# Fitting a nanobody to the helix and strand of an acylphosphatase

How does a binder cover greasy side chains without stranding the charges beside them? This site on a bacterial acylphosphatase mixes both across a helix and neighbouring strands, and any polar group that is buried needs a partner to replace water.

Target: MIKAMHFLITGLVQGVGFRYATREKAQQLGICGWVKNRADGRVELWAEGNAVALDQLTIWLQQGPPAARVDHVTIERADIKQYTEFQIKELT

Starting nanobody: QVQLVESGGGMVQPGGSLRLSCAASGFTFSDYAMSWVRRAPGKGPEWVSYIEDKNGERIYADSVKGRFTISRDNAKNTLYLQMNSLKPEDTALYYCARRSDDGSINGFYWGQGTQVTVSS

Folding the sequences together gives this model.
């Protein structure tokens, strides 16, 4: 079944192609939701998908794209919002 | 505290077999879906396989389908990975993993891993 997870990614994660790589990975996995940069330097991500897709995304997020340095990934369960696509959010 | 201890790794020739084990403690093992994850030299972690806690559904990465079998024994708190027809590309440190949804760093509990080396 579809679950929702909320992610905060800490490290050298902005300005390194992280949001675009995340959207590509999410689309490959059939995950819907969004990713955005935060003013505090973190990347914030909302992902809705089945358990296997969410596990695969979580594992990928441990490293991210080649230029990133991921220090921490914080994950919480969230209530489904029923997103129908995966978007990069430009506003914070 | 959650502990996961992997074992059963080793060196084998291409085409060989290994069976990995993962001893779990510090949580109710039967309440959690489990995964195997591997990290090849110089690469990031790659999800390998998953087994559901309730219905026993097993799912595999395309690269290992038909060669690897995940299983669990809830009475022994043990997760297994039977690896057949091993290839050099399977060389990696293999981790038993349980997802954490409560703000733990990196979002998974896993152990030290067990090394699998496939070389001729």
């Amino acid at each position: 079944m579809i679950k929702a997870m909320h992610f905060l990614i800490t490290g050298l994660v902005q300005g390194v192609g992280f949001r675009y790589a995340t959207r590509e990975k999410a689309q490959q996995l059939g995950i819907c939701g969004w990713v955005k940069n935060r003013a505090d330097g973190r990347v914030e991500l909302w992902a809705e998908g089945n358990a296997v897709a969410l596990d695969q995304l979580t594992i990928w997020l441990q490293q991210g794209p080649p230029a990133a340095r991921v220090d921490h990934v914080t994950i919480e369960r969230a209530d489904i919002k029923q997103y129908t696509e995966f978007q990069i959010k430009e506003l914070t | 505290q959650v502990q996961l201890v992997e074992s059963g790794g080793g060196m084998v020739q291409p085409g060989g077999s290994l069976r990995l084990s993962c001893a779990a403690s510090g949580f109710t093992f039967s309440d959690y879906a489990m995964s195997w994850v591997r990290r090849a030299p110089g690469k990031g972690p790659e999800w390998v396989s998953y087994i559901e806690d309730k219905n026993g559904e097993r799912i595999y990465a395309d690269s290992v389908k038909g060669r690897f079998t995940i299983s669990r024994d809830n009475a022994k708190n043990t997760l297994y990975l039977q690896m057949n027809s091993l290839k050099p590309e399977d060389t990696a440190l293999y981790y038993c993993a349980r997802r954490s949804d409560d703000g733990s760093i990196n979002g998974f509990y896993w152990g030290q891993g067990t090394q699998v080396t496939v070389s001729s």

Every structure and binding outcome here is computed, not measured. Numbering runs sequentially along each chain, without an antibody scheme, and residues belong to the binder unless marked as the target's. Each candidate is compared with the parent sequence, the best design so far.

## CDR3 and the face against the helix

Q: D102 and G107 graze the target strand, while F108 rests on target D55, T58 and I59. Is binding lower or higher after D to L at position 102, G to Y at 107 and F to N at 108?

A: Lower, as predicted, with no reliable pose. Losing nonpolar cover over the helix may contribute.

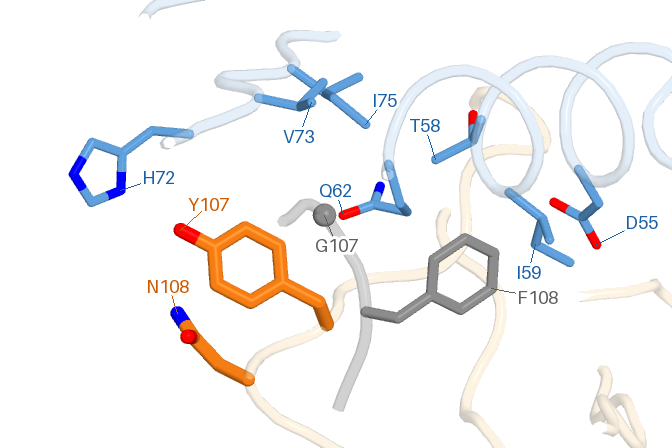
The swaps at 107 and 108 near target T58, I59 and V73, with old side chains gray, new ones orange and target residues blue. In every panel, a dashed line is a polar contact in that particular model; the description keeps to bonds found in a majority of the models.

Q: S35 brushes target D55, Y50 meets target V52, and N106 hydrogen-bonds through its backbone to target Q62 and V73. Do S to R at position 35, Y to Q at 50 and N to L at 106 hurt?

A: Yes, they hurt predicted binding. No dependable complex emerges to show why.

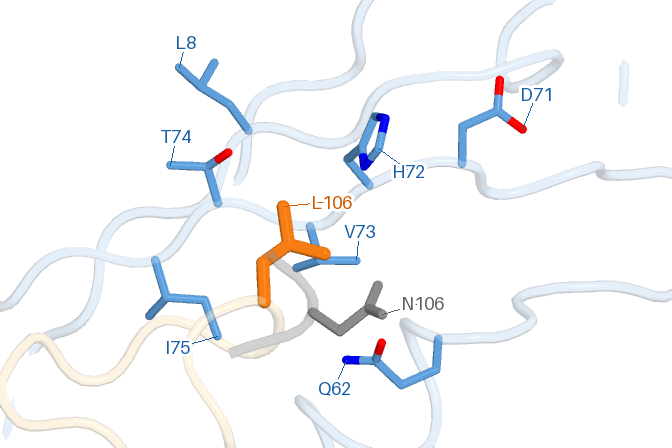
N to L at 106, beside target Q62 and V73.

Q: I105 leans on target H72. Does I to S at position 105 tend to improve or spoil binding?

A: It seems to do neither in the model. Serine only skims target H72, V73 and T74, so the isoleucine's packing looks dispensable. The parent sequence stays.

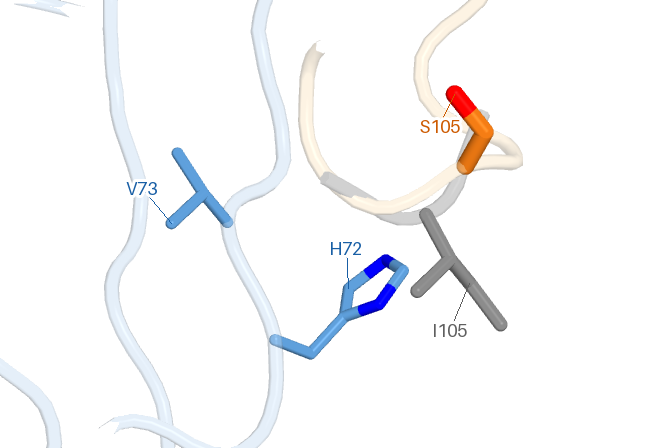
I to S at 105, beside target H72 and V73.

Q: Y50 and F108 both lie against the target helix. What is your estimate for Y to M at position 50 with F to E at 108?

A: It likely impairs binding, and the predicted pose is uncertain. A carboxylate near target D55 could be repelled.

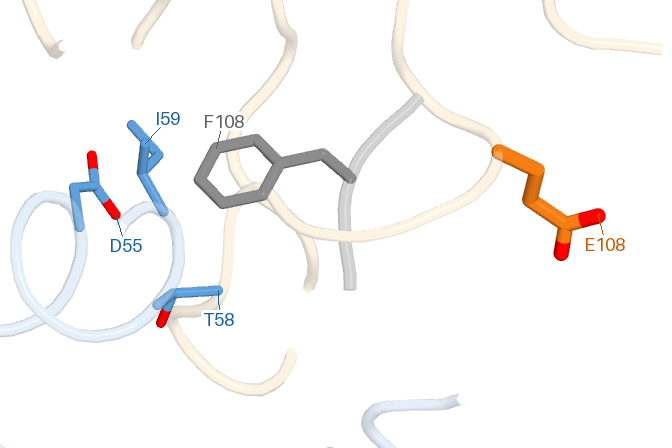
F to E at 108, near target D55, T58 and I59.

Q: Y50 touches target V52, and R99 forms a salt bridge with target D55. With only Y to K at position 50 and R to K at 99, would binding remain the same?

A: No, it is predicted to decrease, with no settled pose. Lysine keeps the charge at 99, but arginine's shape or the lost ring may matter.

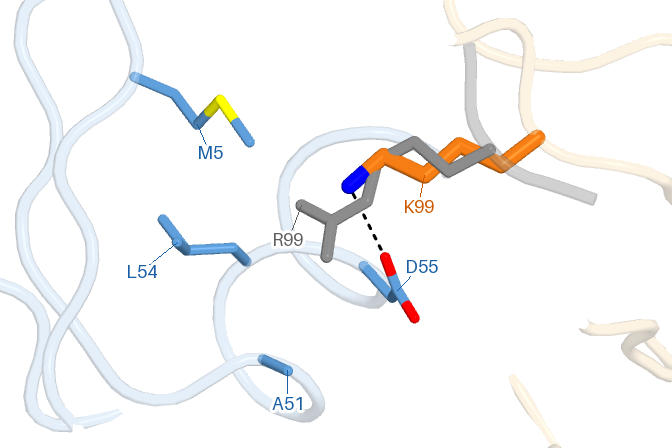
R to K at 99, near target M5, L54 and D55.

Q: Take again the rings on target V52 and I59. In which direction do Y to F at position 50 and F to A at 108 push binding?

A: Downward in the prediction, which places the binder unreliably. Alanine may leave a gap over the helix, though the missing hydroxyl could also count.

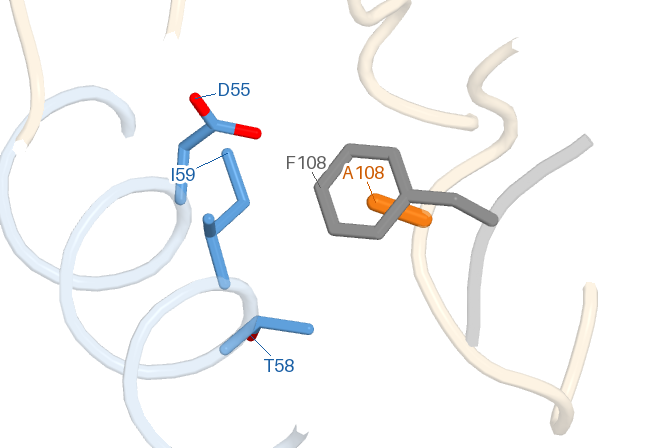
F to A at 108, facing target D55, T58 and I59.

Q: G103 pairs its backbone with target I75, I105 touches target H72, and F108 covers the helix. Is binding lower or higher after G to T at position 103, I to L at 105 and F to L at 108?

A: Computed binding is lower, without a trustworthy pose. Branched threonine might disturb a backbone shape that glycine permits.

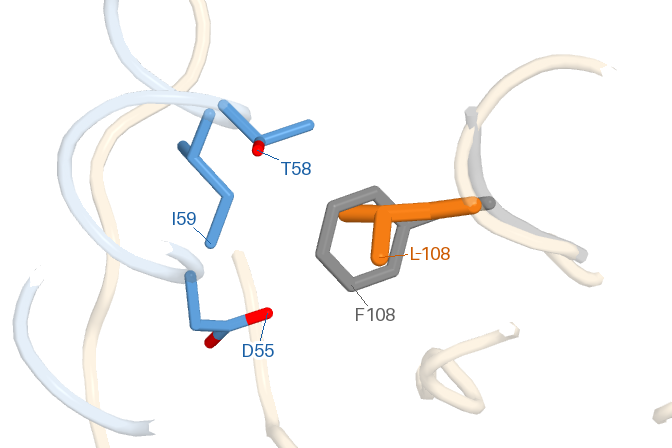
F to L at 108, facing target D55, T58 and I59.

Q: S100 just reaches target I75. Does S to G at position 100 hurt binding?

A: No, it is predicted to help, and it carries forward. Glycine touches just as little, but P45, R99 and D102 gain contact with target Q63, I75 and E76 respectively, while D101 loses its salt bridge to target R77. The loop probably settles differently.

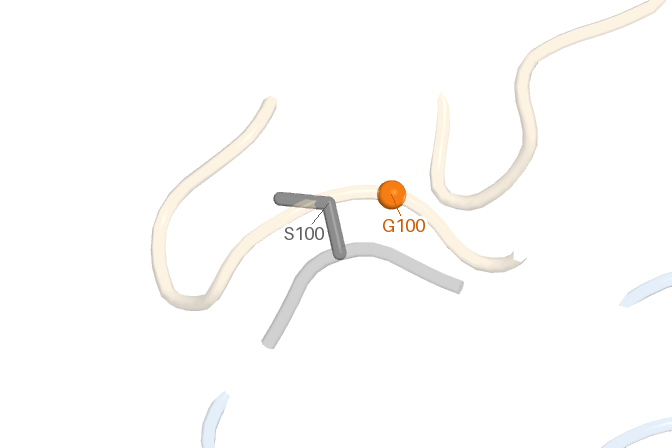
S to G at position 100.

Q: E52 has no lasting contact, I105 meets target H72 and V73, and F108 covers target D55, T58 and I59. Do E to D at position 52, I to G at 105 and F to L at 108 improve or spoil binding?

A: They tend to improve modelled binding, and all are kept. The G105 backbone hydrogen-bonds to target H72, while L108 sits on target T58, I59 and Q62. S35 and Y50 now engage target D55, perhaps using room the ring vacates. Leucine also appears in an earlier losing candidate, so a group's result cannot be pinned on each member.

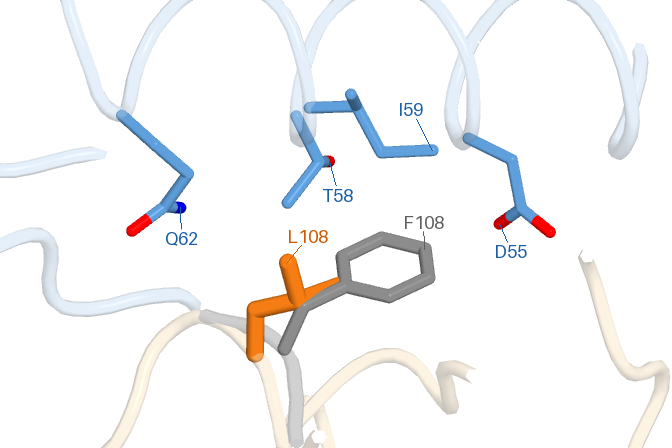
F to L at 108, among target D55, T58, I59 and Q62.

## The CDR1 and CDR2 rim, and the CDR3 loop

Q: D31, A33 and D52 make no stable contact. What is your estimate for D to E at position 31, A to S at 33 and D to E at 52?

A: They likely impair binding, by the prediction. The new residues also stay clear of the target, so their contacts offer no explanation.

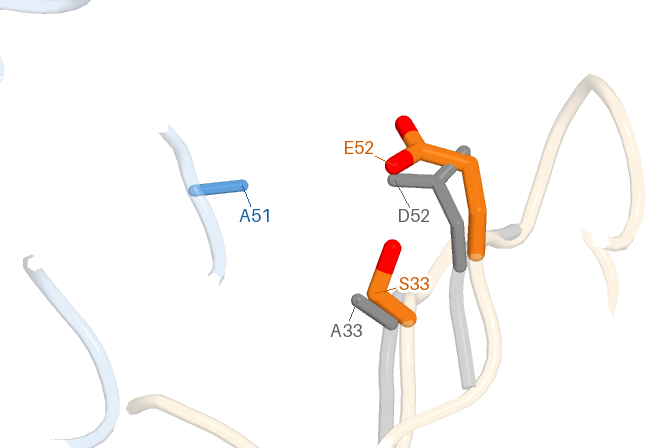
The swaps at 33 and 52, with target A51.

Q: G100 grazes target I75, and L108 rests on the helix. With only G to W at position 100 and L to H at 108, would binding remain the same?

A: No, predicted binding falls sharply, and no clear pose remains. Tryptophan may crowd the loop, and polar histidine may suit target I59 poorly.

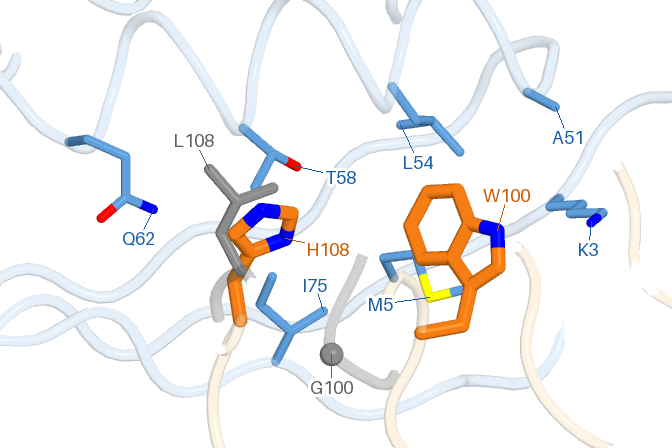
The swaps at 100 and 108, near target M5, T58 and I75.

Q: G105 bonds to target H72, and L108 touches target T58, I59 and Q62. In which direction do G to I at position 105 and L to F at 108 push binding?

A: Downward, as computed. Both restored residues resume their old packing, and S35 loses its hydrogen bond to target D55. Since D52 remains, the glycine and leucine pair appears to matter, though their shares are unresolved.

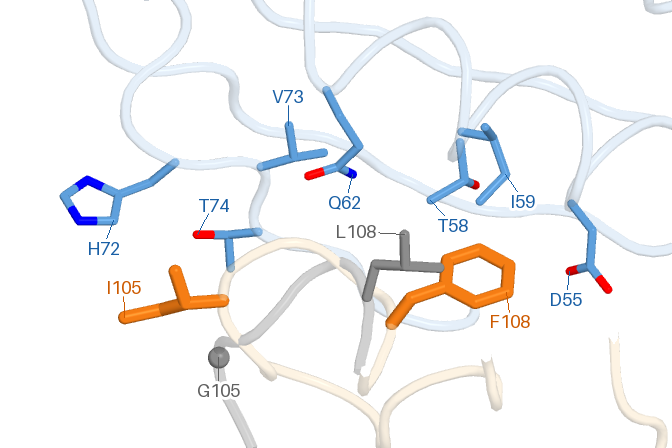
The swaps at 105 and 108, near target D55, I59 and H72.

Q: Neither D31 nor R58 holds on to the target. Is binding lower or higher after D to S at position 31 and R to Q at 58?

A: Higher in the prediction, and both join the parent sequence. Neither new residue makes steady contact, and S35 loses its bond to target D55, so the interface leaves this gain unexplained.

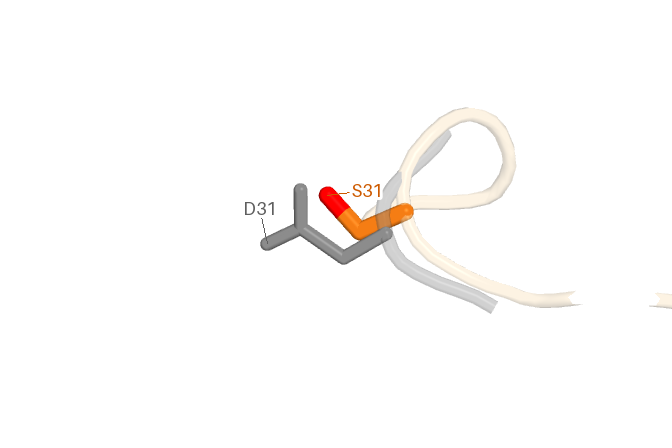
D to S at position 31.

## Between the helix and the strand

Q: S35 brushes target D55 and I59, D102 has no steady partner, and G107 pairs its backbone with target V73. Do S to N at position 35, D to Y at 102 and G to Y at 107 hurt?

A: No, they help predicted binding and carry forward. N35 hydrogen-bonds to target D55, and Y102 lies along target I75, E76 and R77. Y107 spans target T58, Q62, V73 and I75, hydrogen-bonding to that glutamine. Tyrosine plausibly suits this mixed surface because it offers both a broad ring and a polar tip.

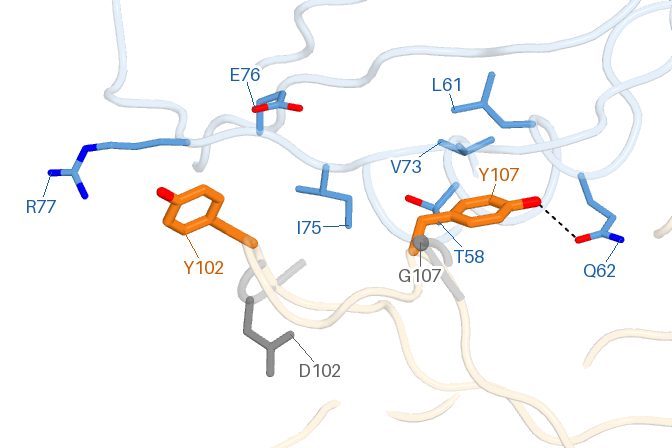
The tyrosine swaps at 102 and 107, along target Q62, V73, I75 and R77.

Q: Y50 covers target A51, V52 and D55, Y102 follows the strand, and Y107 bridges strand and helix. Do Y to R at position 50, Y to E at 102 and Y to H at 107 improve or spoil binding?

A: They seem to do neither in the model, so the parent sequence stays. R50 keeps the packing and adds a salt bridge to target D55, E102 reaches target E76 and R77, and H107 retains the tyrosine's partners. Gains and losses may cancel.

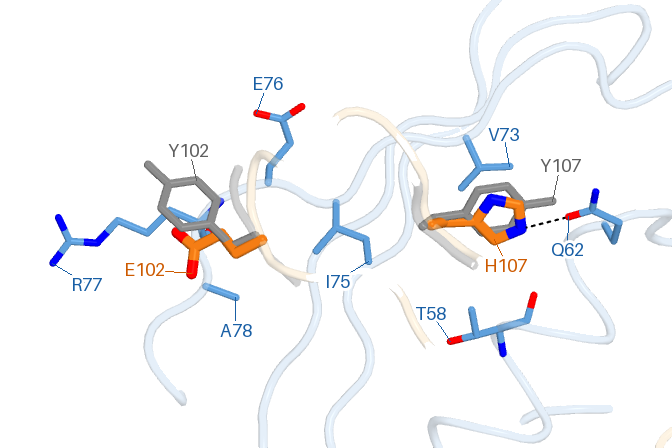
The swaps at 102 and 107, near target T58, Q62, E76 and R77.

Q: Y50 and R99 both meet target D55, and Y107 bonds to target Q62. What is your estimate for Y to F at position 50, R to H at 99 and Y to M at 107?

A: They likely impair binding severely, and the predicted pose is unreliable. Histidine, shorter and mostly neutral, probably cannot keep the salt bridge, and both other swaps remove hydroxyls.

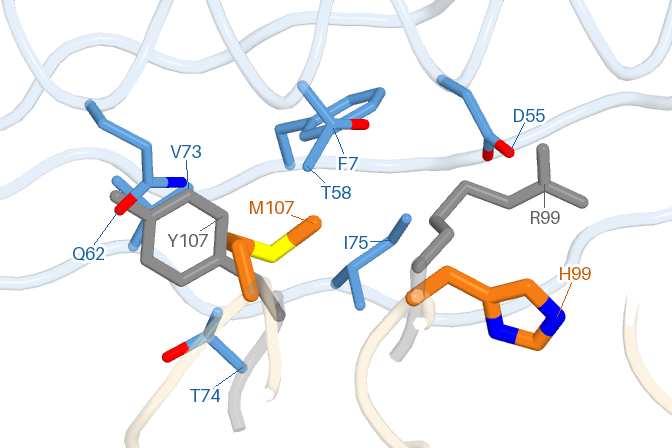
The swaps at 99 and 107, near target D55, T58 and Q62.

Q: Y102 lies on target I75, E76 and R77. If Y to D at position 102 were the only difference, would binding remain the same?

A: No, computed binding drops steeply. Aspartate makes no lasting contact, and this lone swap isolates the tyrosine's value. Because the longer glutamate is tolerated alongside other swaps, lost reach seems a likelier cause than charge alone.

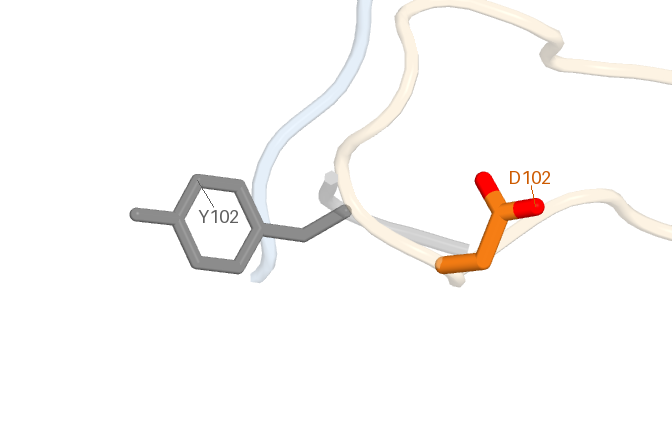
Y to D at position 102.

Q: A33 skims target D55, Y50 presses on the helix, and L108 covers target T58 and I59. In which direction do A to R at position 33, Y to W at 50 and L to I at 108 push binding?

A: Far downward in the prediction, with no convincing pose. Added bulk and altered branching may spoil the fit against the helix.

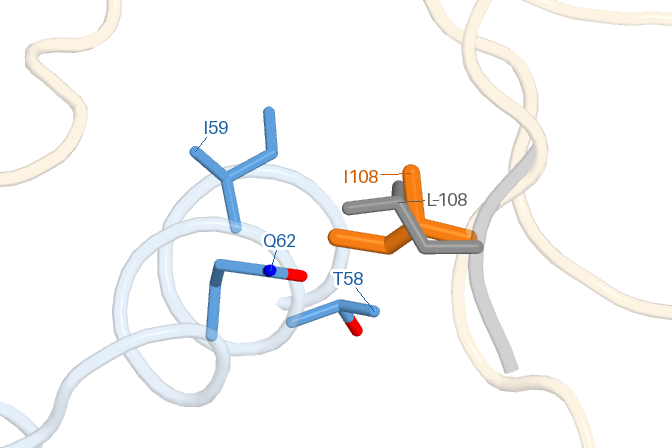
L to I at 108, beside target T58, I59 and Q62.

Q: Y50 sits on the helix, D101 grazes target I75, and Y102 extends to target R77. Is binding lower or higher after Y to I at position 50, D to A at 101 and Y to R at 102?

A: Much lower, as modelled, and the placement is uncertain. Both rings are gone, and the more positive loop may repel target R77.

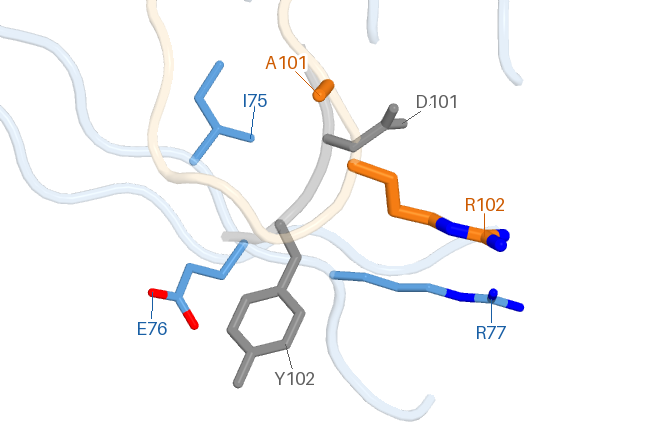
The swaps at 101 and 102, beside target I75, E76 and R77.

## What this surface wants

The best design is the candidate that introduces N35, Y102 and Y107, on top of S31, D52, Q58, G100, G105 and L108. It is predicted to bind far better than the start, with a confidently modelled interface.

Final nanobody: QVQLVESGGGMVQPGGSLRLSCAASGFTFSSYAMNWVRRAPGKGPEWVSYIDDKNGEQIYADSVKGRFTISRDNAKNTLYLQMNSLKPEDTALYYCARRGDYGSGNYLYWGQGTQVTVSS

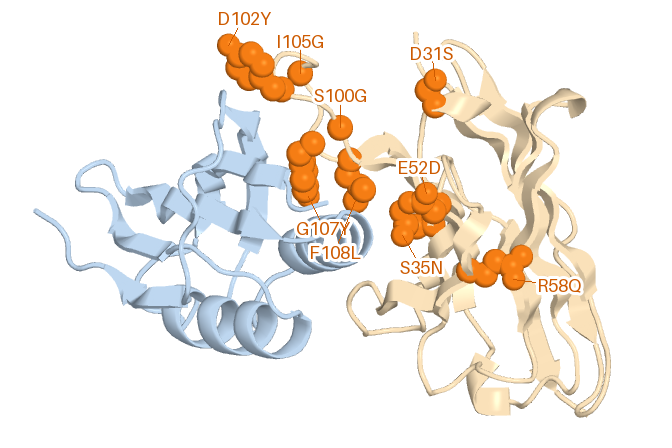
The final complex, with the target pale blue, the binder pale orange and changed side chains as orange spheres.

The predictions favor surrounding target D55 with a salt bridge from R99, a hydrogen bond from N35 and packing from Y50. Target I59 takes nonpolar cover from L108 and the framework's V37 and P45. Along the strand they favor tyrosine at 102, the best-isolated side-chain contribution, and at 107 a hydrogen-bonding ring that reaches target Q62. Glycine is favored at 100, and at 105 together with L108.

They discourage aspartate at 102. With less certainty, because these swaps come in groups, they also discourage replacing R99, putting bulk at 100, and placing a tiny, polar or charged side chain at 108.